User: Which surface of the minor capsid protein does this 68-residue minibinder cover?

Target: MKARVTVRFNGNFHKKRIKQAVKKSVEIVTIQAAKDSNKYIAKDTGATESSVWSASNFPLGRIVWSTKYAAAIYFGTQSLRRDKNPLASHLWFEVAKKNNLEKWLRITKNAIKSNL

Starting binder: QSEARIENANLVFLNYSMLAMILDDPKYRKEFLKEVAEEIKKKPEKVASKEQLAKYFREFAAELKAEN

Structure prediction before any mutation:
């Protein structure tokens, strides 16, 4: 139910403007979340971190790590090594979110504002 | 709990929650809607109320989620 805006407001013009700004903000903050999450991925060859750039669809808010073992390490069914990355963690997106949430909210707000 | 999924053996996240979190937190919501209202005034017609803007942002966040 979306048509609750009164005739006193030019809803169609502002709806299109807001929709475009929201879509752009999703792309921008999703790229940042991928960058921030990569800080916590166990490093072997760097393939898991690198896969995010080609496998993801940032305009749609999709972050994808596409290596064969990414899910097993993420959910902890395979152990991880910290010798090349002392910050490595299971659940690395959730760690990144906990550590960067205020930044991601600020980026989202600023991106919407800048693209209105 | 997590928005994580497995699709074709890939680890997938859907990052829709940031706008909803802004709109749900009273401090972020107040500041955000004030700033958006000022930007909207730079273009025409009628100033949207903060509640009308909050409604539109929630609708568009939900539409984006539904498109995936």
């Amino acid at each position: 139910m979306k048509a609750r805006v009164t005739v006193r407001f030019n809803g169609n013009f502002h709806k299109k403007r807001i929709k475009q700004a929201v879509k752009k903000s999703v792309e921008i903050v999703t790229i940042q979340a991928a960058k921030d999450s990569n800080k916590y991925i166990a490093k072997d060859t760097g393939a898991t971190e690198s896969s995010v750039w080609s496998a993801s669809n940032f305009p749609l808010g999709r972050i994808v790590w596409s290596t064969k073992y990414a899910a097993a390490i993420y959910f902890g069914t395979q152990s991880l090594r910290r010798d090349k990355n002392p910050l490595a963690s299971h659940l690395w997106f959730e760690v990144a979110k906990k550590n960067n949430l205020e930044k991601w909210l600020r980026i989202t707000k600023n991106a919407i504002k800048s693209n209105l | 709990q997590s928005e994580a999924r497995i699709e074709n053996a890939n680890l997938v996240f859907l990052n829709y929650s940031m706008l909803a979190m802004i709109l749900d937190d009273p401090k972020y919501r107040k500041e955000f809607l004030k700033e958006v209202a000022e930007e909207i005034k730079k273009k025409p017609e009628k100033v949207a109320s903060k509640e009308q803007l909050a409604k539109y942002f929630r609708e568009f966040a939900a539409e984006l989620k539904a498109e995936n």

Expert: It covers a strand edge and the neighbouring helices. The binder's second strand pairs with target Ile63 and Trp65, beside an aromatic patch that includes Tyr74, Phe75 and Phe93. The binder's helices lie across a hydrophobic stretch formed by target Ile18, Val22, Leu105 and Ile112, with lysines along its rim. All structures and outcomes here are computed predictions, untested by experiment.

User: With the starting binder as the baseline, what does F13I do?

Expert: It scores above the baseline and is carried forward. On the binder's second strand, Ile13 keeps phenylalanine's backbone hydrogen bond to target Ile63 and its contacts with Trp65, Tyr74 and Phe93, while also resting against Ile63. Isoleucine branches at the beta carbon, a shape that favors strands and may suit this pairing.

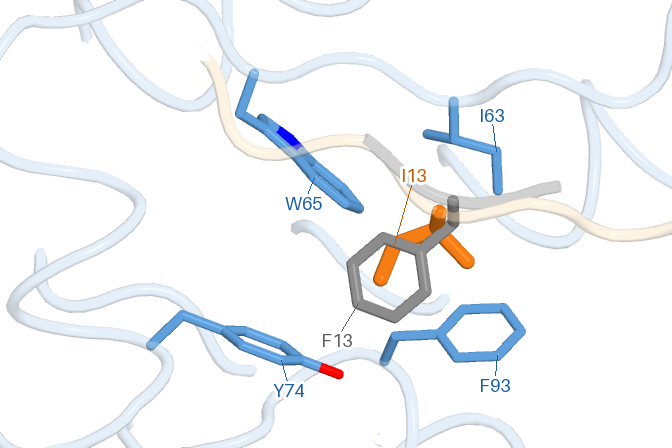
F13I, with the old side chain in gray, the new one in orange, and target Ile63, Trp65, Tyr74 and Phe93 in blue. In every panel, a dashed line is a polar contact in that particular model; the description keeps to bonds found in a majority of the models.

User: What about M18R together with P44G?

Expert: The pair scores far above the baseline, and both edits stay. In the binder's first helix, Arg18 retains methionine's contacts with target Val29, Trp104, Leu105 and Thr108, loses Leu101, and sits near the like-charged Lys97. Binder loop position 44 has no steady target contact as proline or glycine. Elsewhere, binder Glu3 gains a salt bridge to target Lys97, which may help, but neither edit can be credited alone.

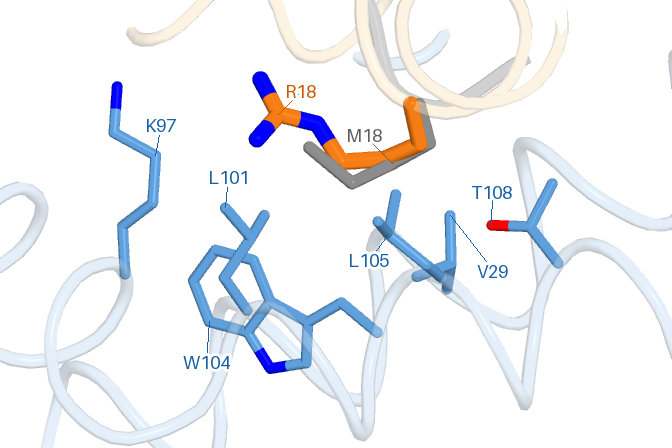
M18R among target Val29, Lys97, Leu101, Trp104, Leu105 and Thr108.

User: How does V12Y fare?

Expert: This step scores below the baseline. Either side chain touches target Val64 from the binder's second strand, but with tyrosine the salt bridge from binder Glu7 to target Arg62 disappears. The ring finds no new partner and may support the strand less well, so valine stays.

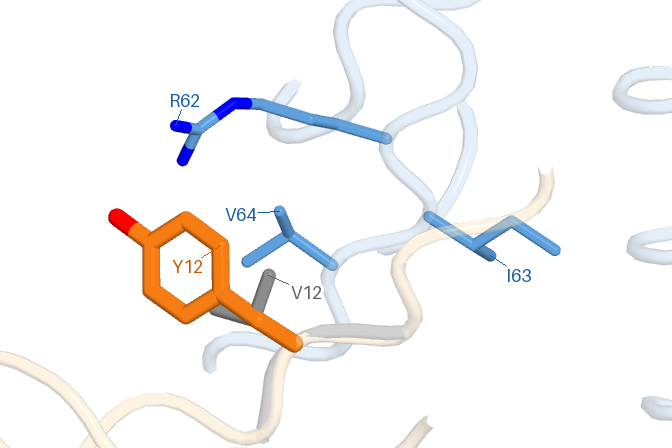
V12Y beside target Arg62, Ile63 and Val64.

User: And L11V, on the same strand?

Expert: Valine scores below leucine, which is kept. Binder Leu11 reaches target Trp65, Ala71, Tyr74, Phe75 and Trp92. Valine preserves the backbone bond to Trp65 and picks up target Ala70, but loses Phe75 and Trp92. Reaching into the aromatic patch seems to matter more than the new backbone bond between binder Ala9 and target Ala71.

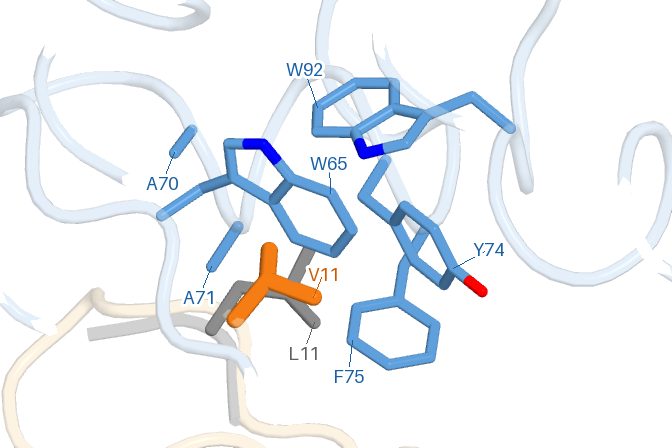
L11V with target Trp65, Ala70, Ala71, Tyr74, Phe75 and Trp92.

User: What happens with I13F plus L14Y?

Expert: Together they score below the baseline, and neither is kept. Binder Phe13 trades side-chain contact with target Ile63 for Tyr74. Next along the strand, binder Tyr14 lies against target Arg62 as leucine does and adds a hydrogen bond to it. This step cannot separate the two effects.

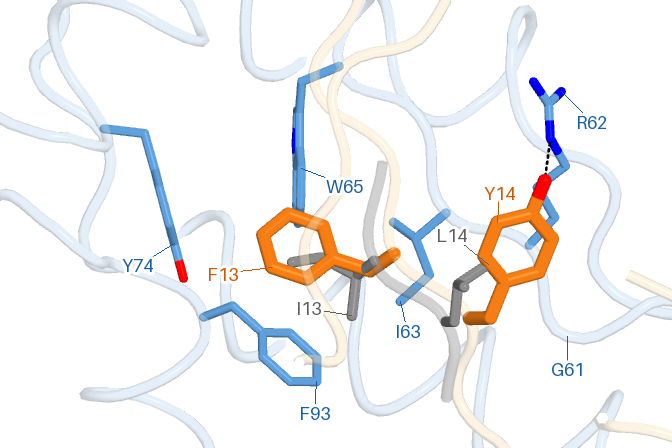
I13F and L14Y near target Arg62, Ile63, Trp65, Tyr74 and Phe93.

User: And I13F alone?

Expert: It also scores below the baseline, so binder Ile13 stays. The ring again exchanges target Ile63 for Tyr74, with the backbone bond intact. That agrees with the first step and suggests that phenylalanine could account for the previous drop, leaving the effect of L14Y uncertain.

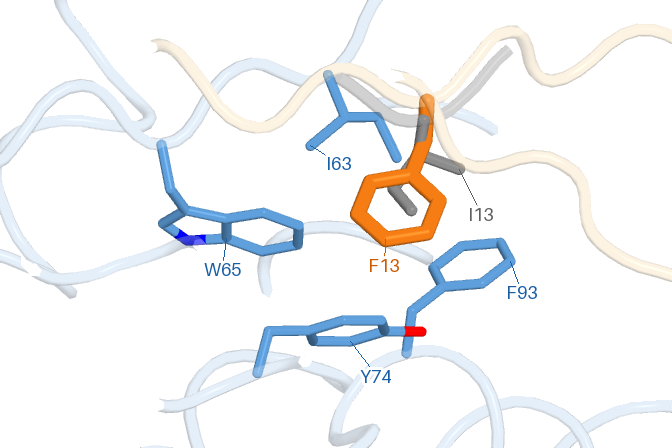
I13F against target Ile63, Trp65, Tyr74 and Phe93.

User: In the binder's second helix, what does F32W do?

Expert: The design scores far below the baseline, and phenylalanine stays. Both rings meet target Lys109 and Ile112, so the local contacts don't explain the drop. Farther away, binder Glu3 loses target Phe93 and binder Arg18 loses target Val29, hinting that the larger ring shifts how the binder sits.

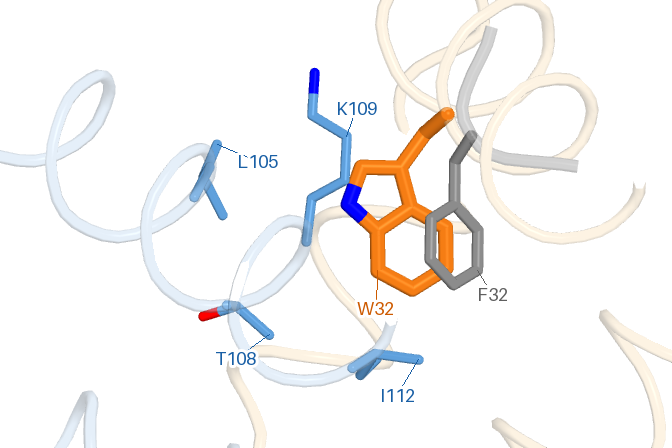
F32W beside target Leu105, Thr108, Lys109 and Ile112.

User: How about L11V combined with N15L?

Expert: That combination scores far below the baseline and is dropped. Binder Val11 again misses target Phe75 and Trp92. In the loop after the strand, binder Leu15 keeps the backbone bond to target Gly61 and gains contact with Val29 and Phe93, but cannot make asparagine's hydrogen bond to Thr30. Since L11V alone costs less, N15L probably adds harm, perhaps through that missing bond.

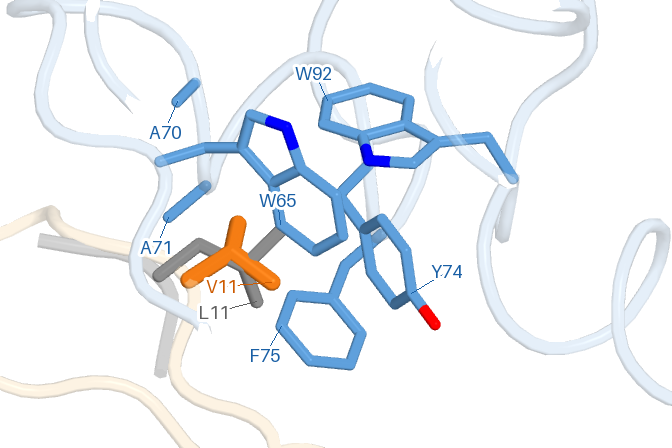
L11V among target Trp65, Ala70, Ala71, Tyr74, Phe75 and Trp92.

User: What comes of E35P?

Expert: Proline scores far below glutamate, which remains. From the second helix, binder Glu35 forms salt bridges with target Lys109 and Lys113, whereas proline only leans on Lys109. Proline also lacks the backbone hydrogen donor that a helix uses, so lost charge and helix distortion may both contribute.

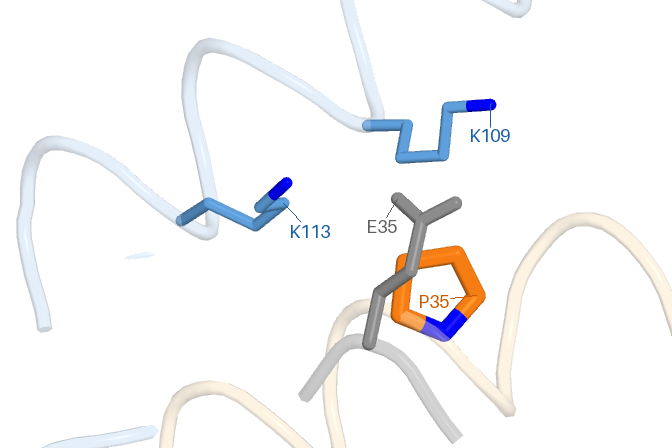
E35P facing target Lys109 and Lys113.

User: And F57W, in the binder's third helix?

Expert: It scores far below the baseline and is set aside. Tryptophan touches the same target residues as phenylalanine: Ile18, Val22 and Ile112. Meanwhile, binder Arg18 loses target Val29 and Leu105. Phenylalanine may already fill this hydrophobic space, so that extra bulk disturbs the fit elsewhere.

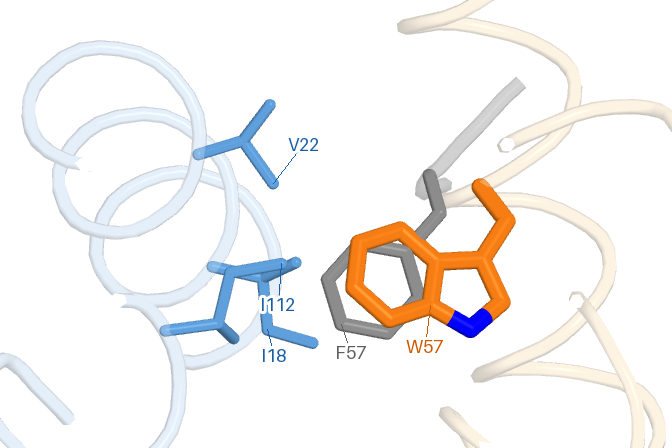
F57W against target Ile18, Val22 and Ile112.

User: What does Y28R do?

Expert: This edit scores above the baseline and becomes part of it. In the second helix, binder Tyr28 rests on target Leu105. Arginine keeps that contact and adds a salt bridge to target Glu102. Its long stem can cover the leucine while its charged tip reaches the acid, a plausible source of the gain.

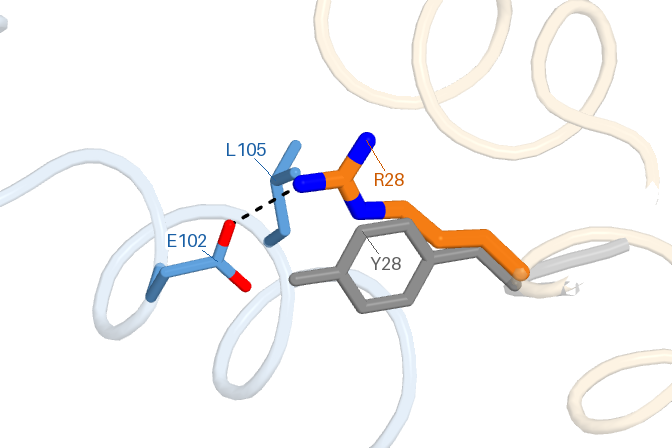
Y28R with target Glu102 and Leu105.

User: What about I13L with R18L?

Expert: The two together score far below the baseline, which stands. Binder Leu13 swaps side-chain contact with target Ile63 for Tyr74. Binder Leu18 trades target Thr108 for Trp104 and removes the positive charge near Lys97, yet the salt bridge from binder Glu3 to that lysine also goes. Either edit, or both, could be responsible.

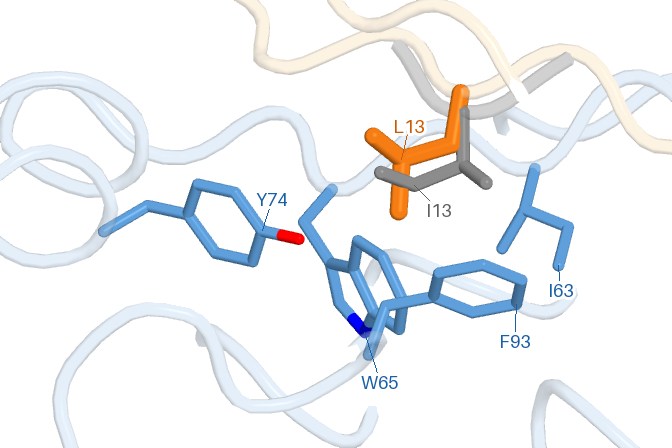
I13L beside target Ile63, Trp65, Tyr74 and Phe93.

User: How does I13Y compare?

Expert: Tyrosine scores below isoleucine and is not kept. It holds the backbone bond and still touches target Ile63 and Phe93, but loses Trp65. Contact with Ile63 therefore seems insufficient by itself, and aromatic rings may simply fit this strand position less well.

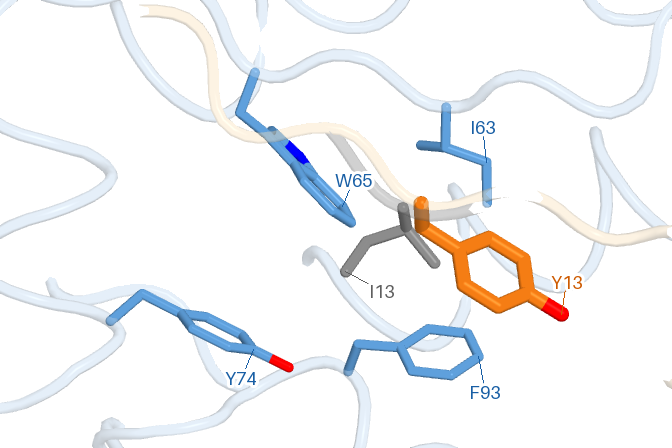
I13Y near target Ile63, Trp65, Tyr74 and Phe93.

User: And I13V?

Expert: It scores about level with the baseline, so isoleucine stays. Valine keeps the backbone bond and the contacts with target Trp65 and Phe93, giving up side-chain contact with Ile63 at no evident cost. Beta branching, which valine and isoleucine share, fits the results at this position better than any single contact does.

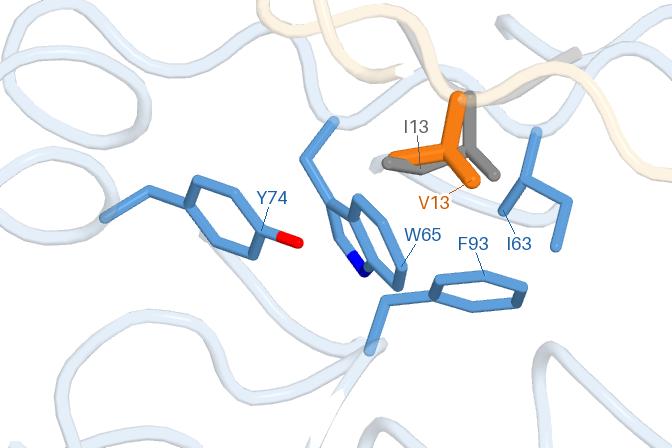
I13V with target Ile63, Trp65, Tyr74 and Phe93.

User: What happens with E3D, near the binder's amino terminus?

Expert: The score is essentially unchanged, and glutamate stays. In its loop, binder Glu3 touches target Phe93 and pairs with Lys97, but also lies near the like-charged Glu94. The shorter aspartate makes no lasting contact. Attraction and repulsion may roughly cancel, or these contacts may count for little, which cautions against using them to explain earlier steps.

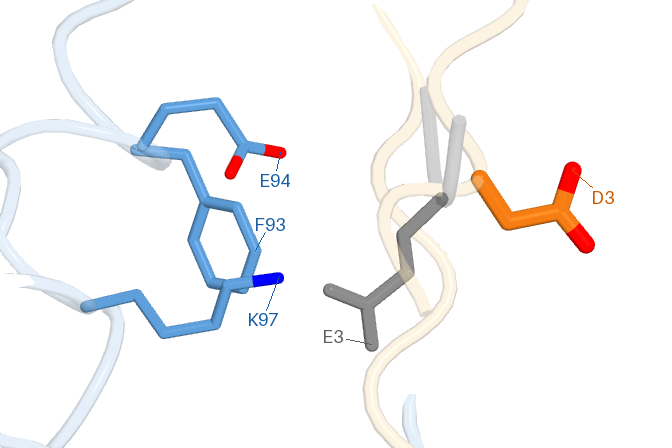
E3D near target Phe93, Glu94 and Lys97.

User: How does E59R fare?

Expert: This step scores far below the baseline and is discarded. Binder Glu59, in the third helix, forms a salt bridge with target Lys15, while arginine finds no steady partner. Binder Glu3 loses its contacts too. The likely problem is that a positive charge now faces a lysine, turning attraction into repulsion.

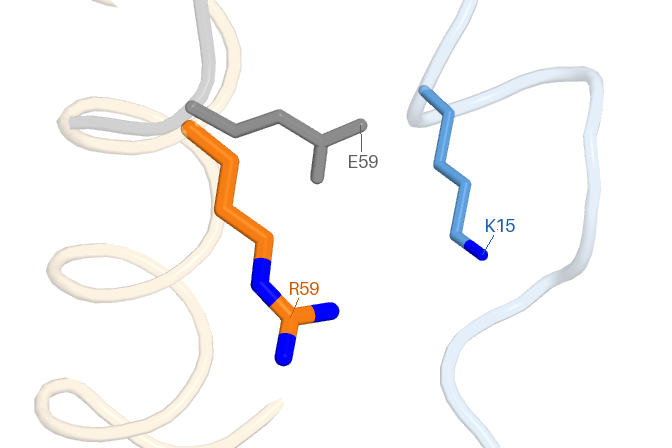
E59R beside target Lys15.

User: What about L19S plus E31W?

Expert: They score below the baseline, and neither carries forward. In the first helix, binder Leu19 sits against target Val22, whereas serine only grazes Val22, Thr108 and Ile112. In the second, binder Glu31 has a salt bridge to target Lys109, which tryptophan merely brushes. A hydrophobic contact and a charge pair fade together, so their shares of the loss are unknown.

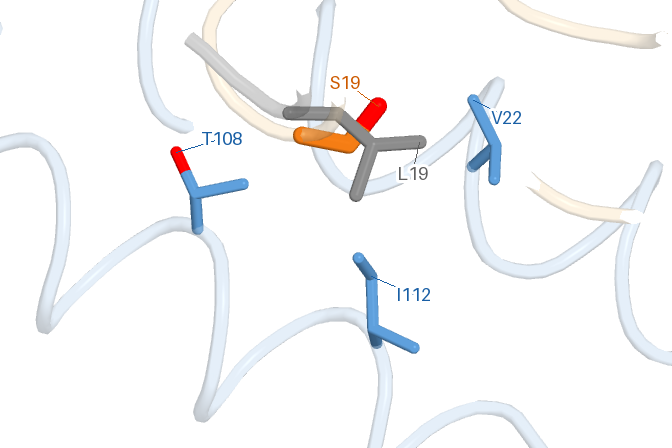
L19S near target Val22, Thr108 and Ile112.

User: And V36M?

Expert: Methionine scores on a par with valine, leaving the baseline as it is. From the second helix, binder Val36 hardly reaches target Lys113 and Leu116, while methionine settles against both and against Ile112. The added contact brings no clear gain, possibly because holding a flexible side chain still has its own cost.

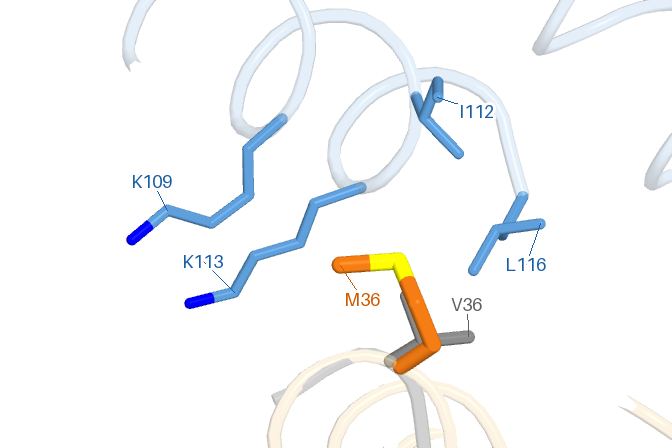
V36M among target Lys109, Ile112, Lys113 and Leu116.

User: Which design is best overall?

Expert: The one carrying F13I, M18R, Y28R and P44G. It scores far above the start, and its interface is predicted with confidence.

Final binder: QSEARIENANLVILNYSRLAMILDDPKRRKEFLKEVAEEIKKKGEKVASKEQLAKYFREFAAELKAEN

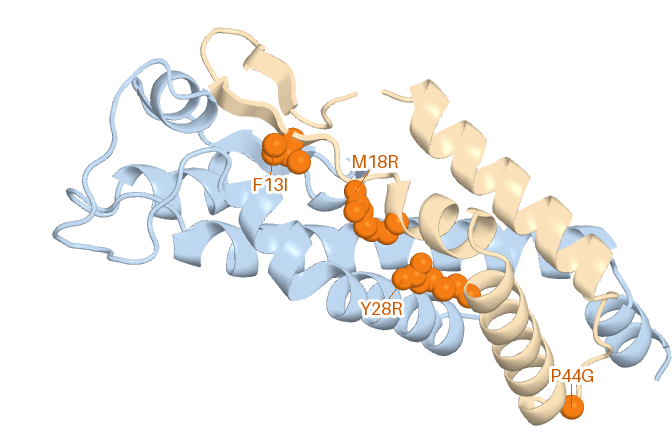
The whole complex, with the target in pale blue, the binder in pale orange, and side chains that differ from the start as orange spheres.

User: So what does this target want from a binder?

Expert: The predictions favor a strand paired with target Ile63 and Trp65. On that binder strand, they prefer leucine at 11 to reach the aromatic patch, valine over tyrosine at 12, and beta-branched isoleucine or valine at 13. Just beyond it, asparagine at 15 appears useful for its hydrogen bond to target Thr30.

In the binder's helices, they favor phenylalanine at 32 and 57 against the hydrophobic stretch, with complementary charges around it: arginine at 28 for target Glu102, glutamate at 35 for target Lys109 and Lys113, and glutamate at 59 for target Lys15. Binder Arg18 with Gly44 is favored as a pair, and support for binder Leu19 and Glu31 likewise comes only from a combined step.

For predicted binding, the things to avoid in the binder are tryptophan at 32 or 57, an aromatic ring at 13, shortening 11 to valine, proline at 35, and a positive charge at 59.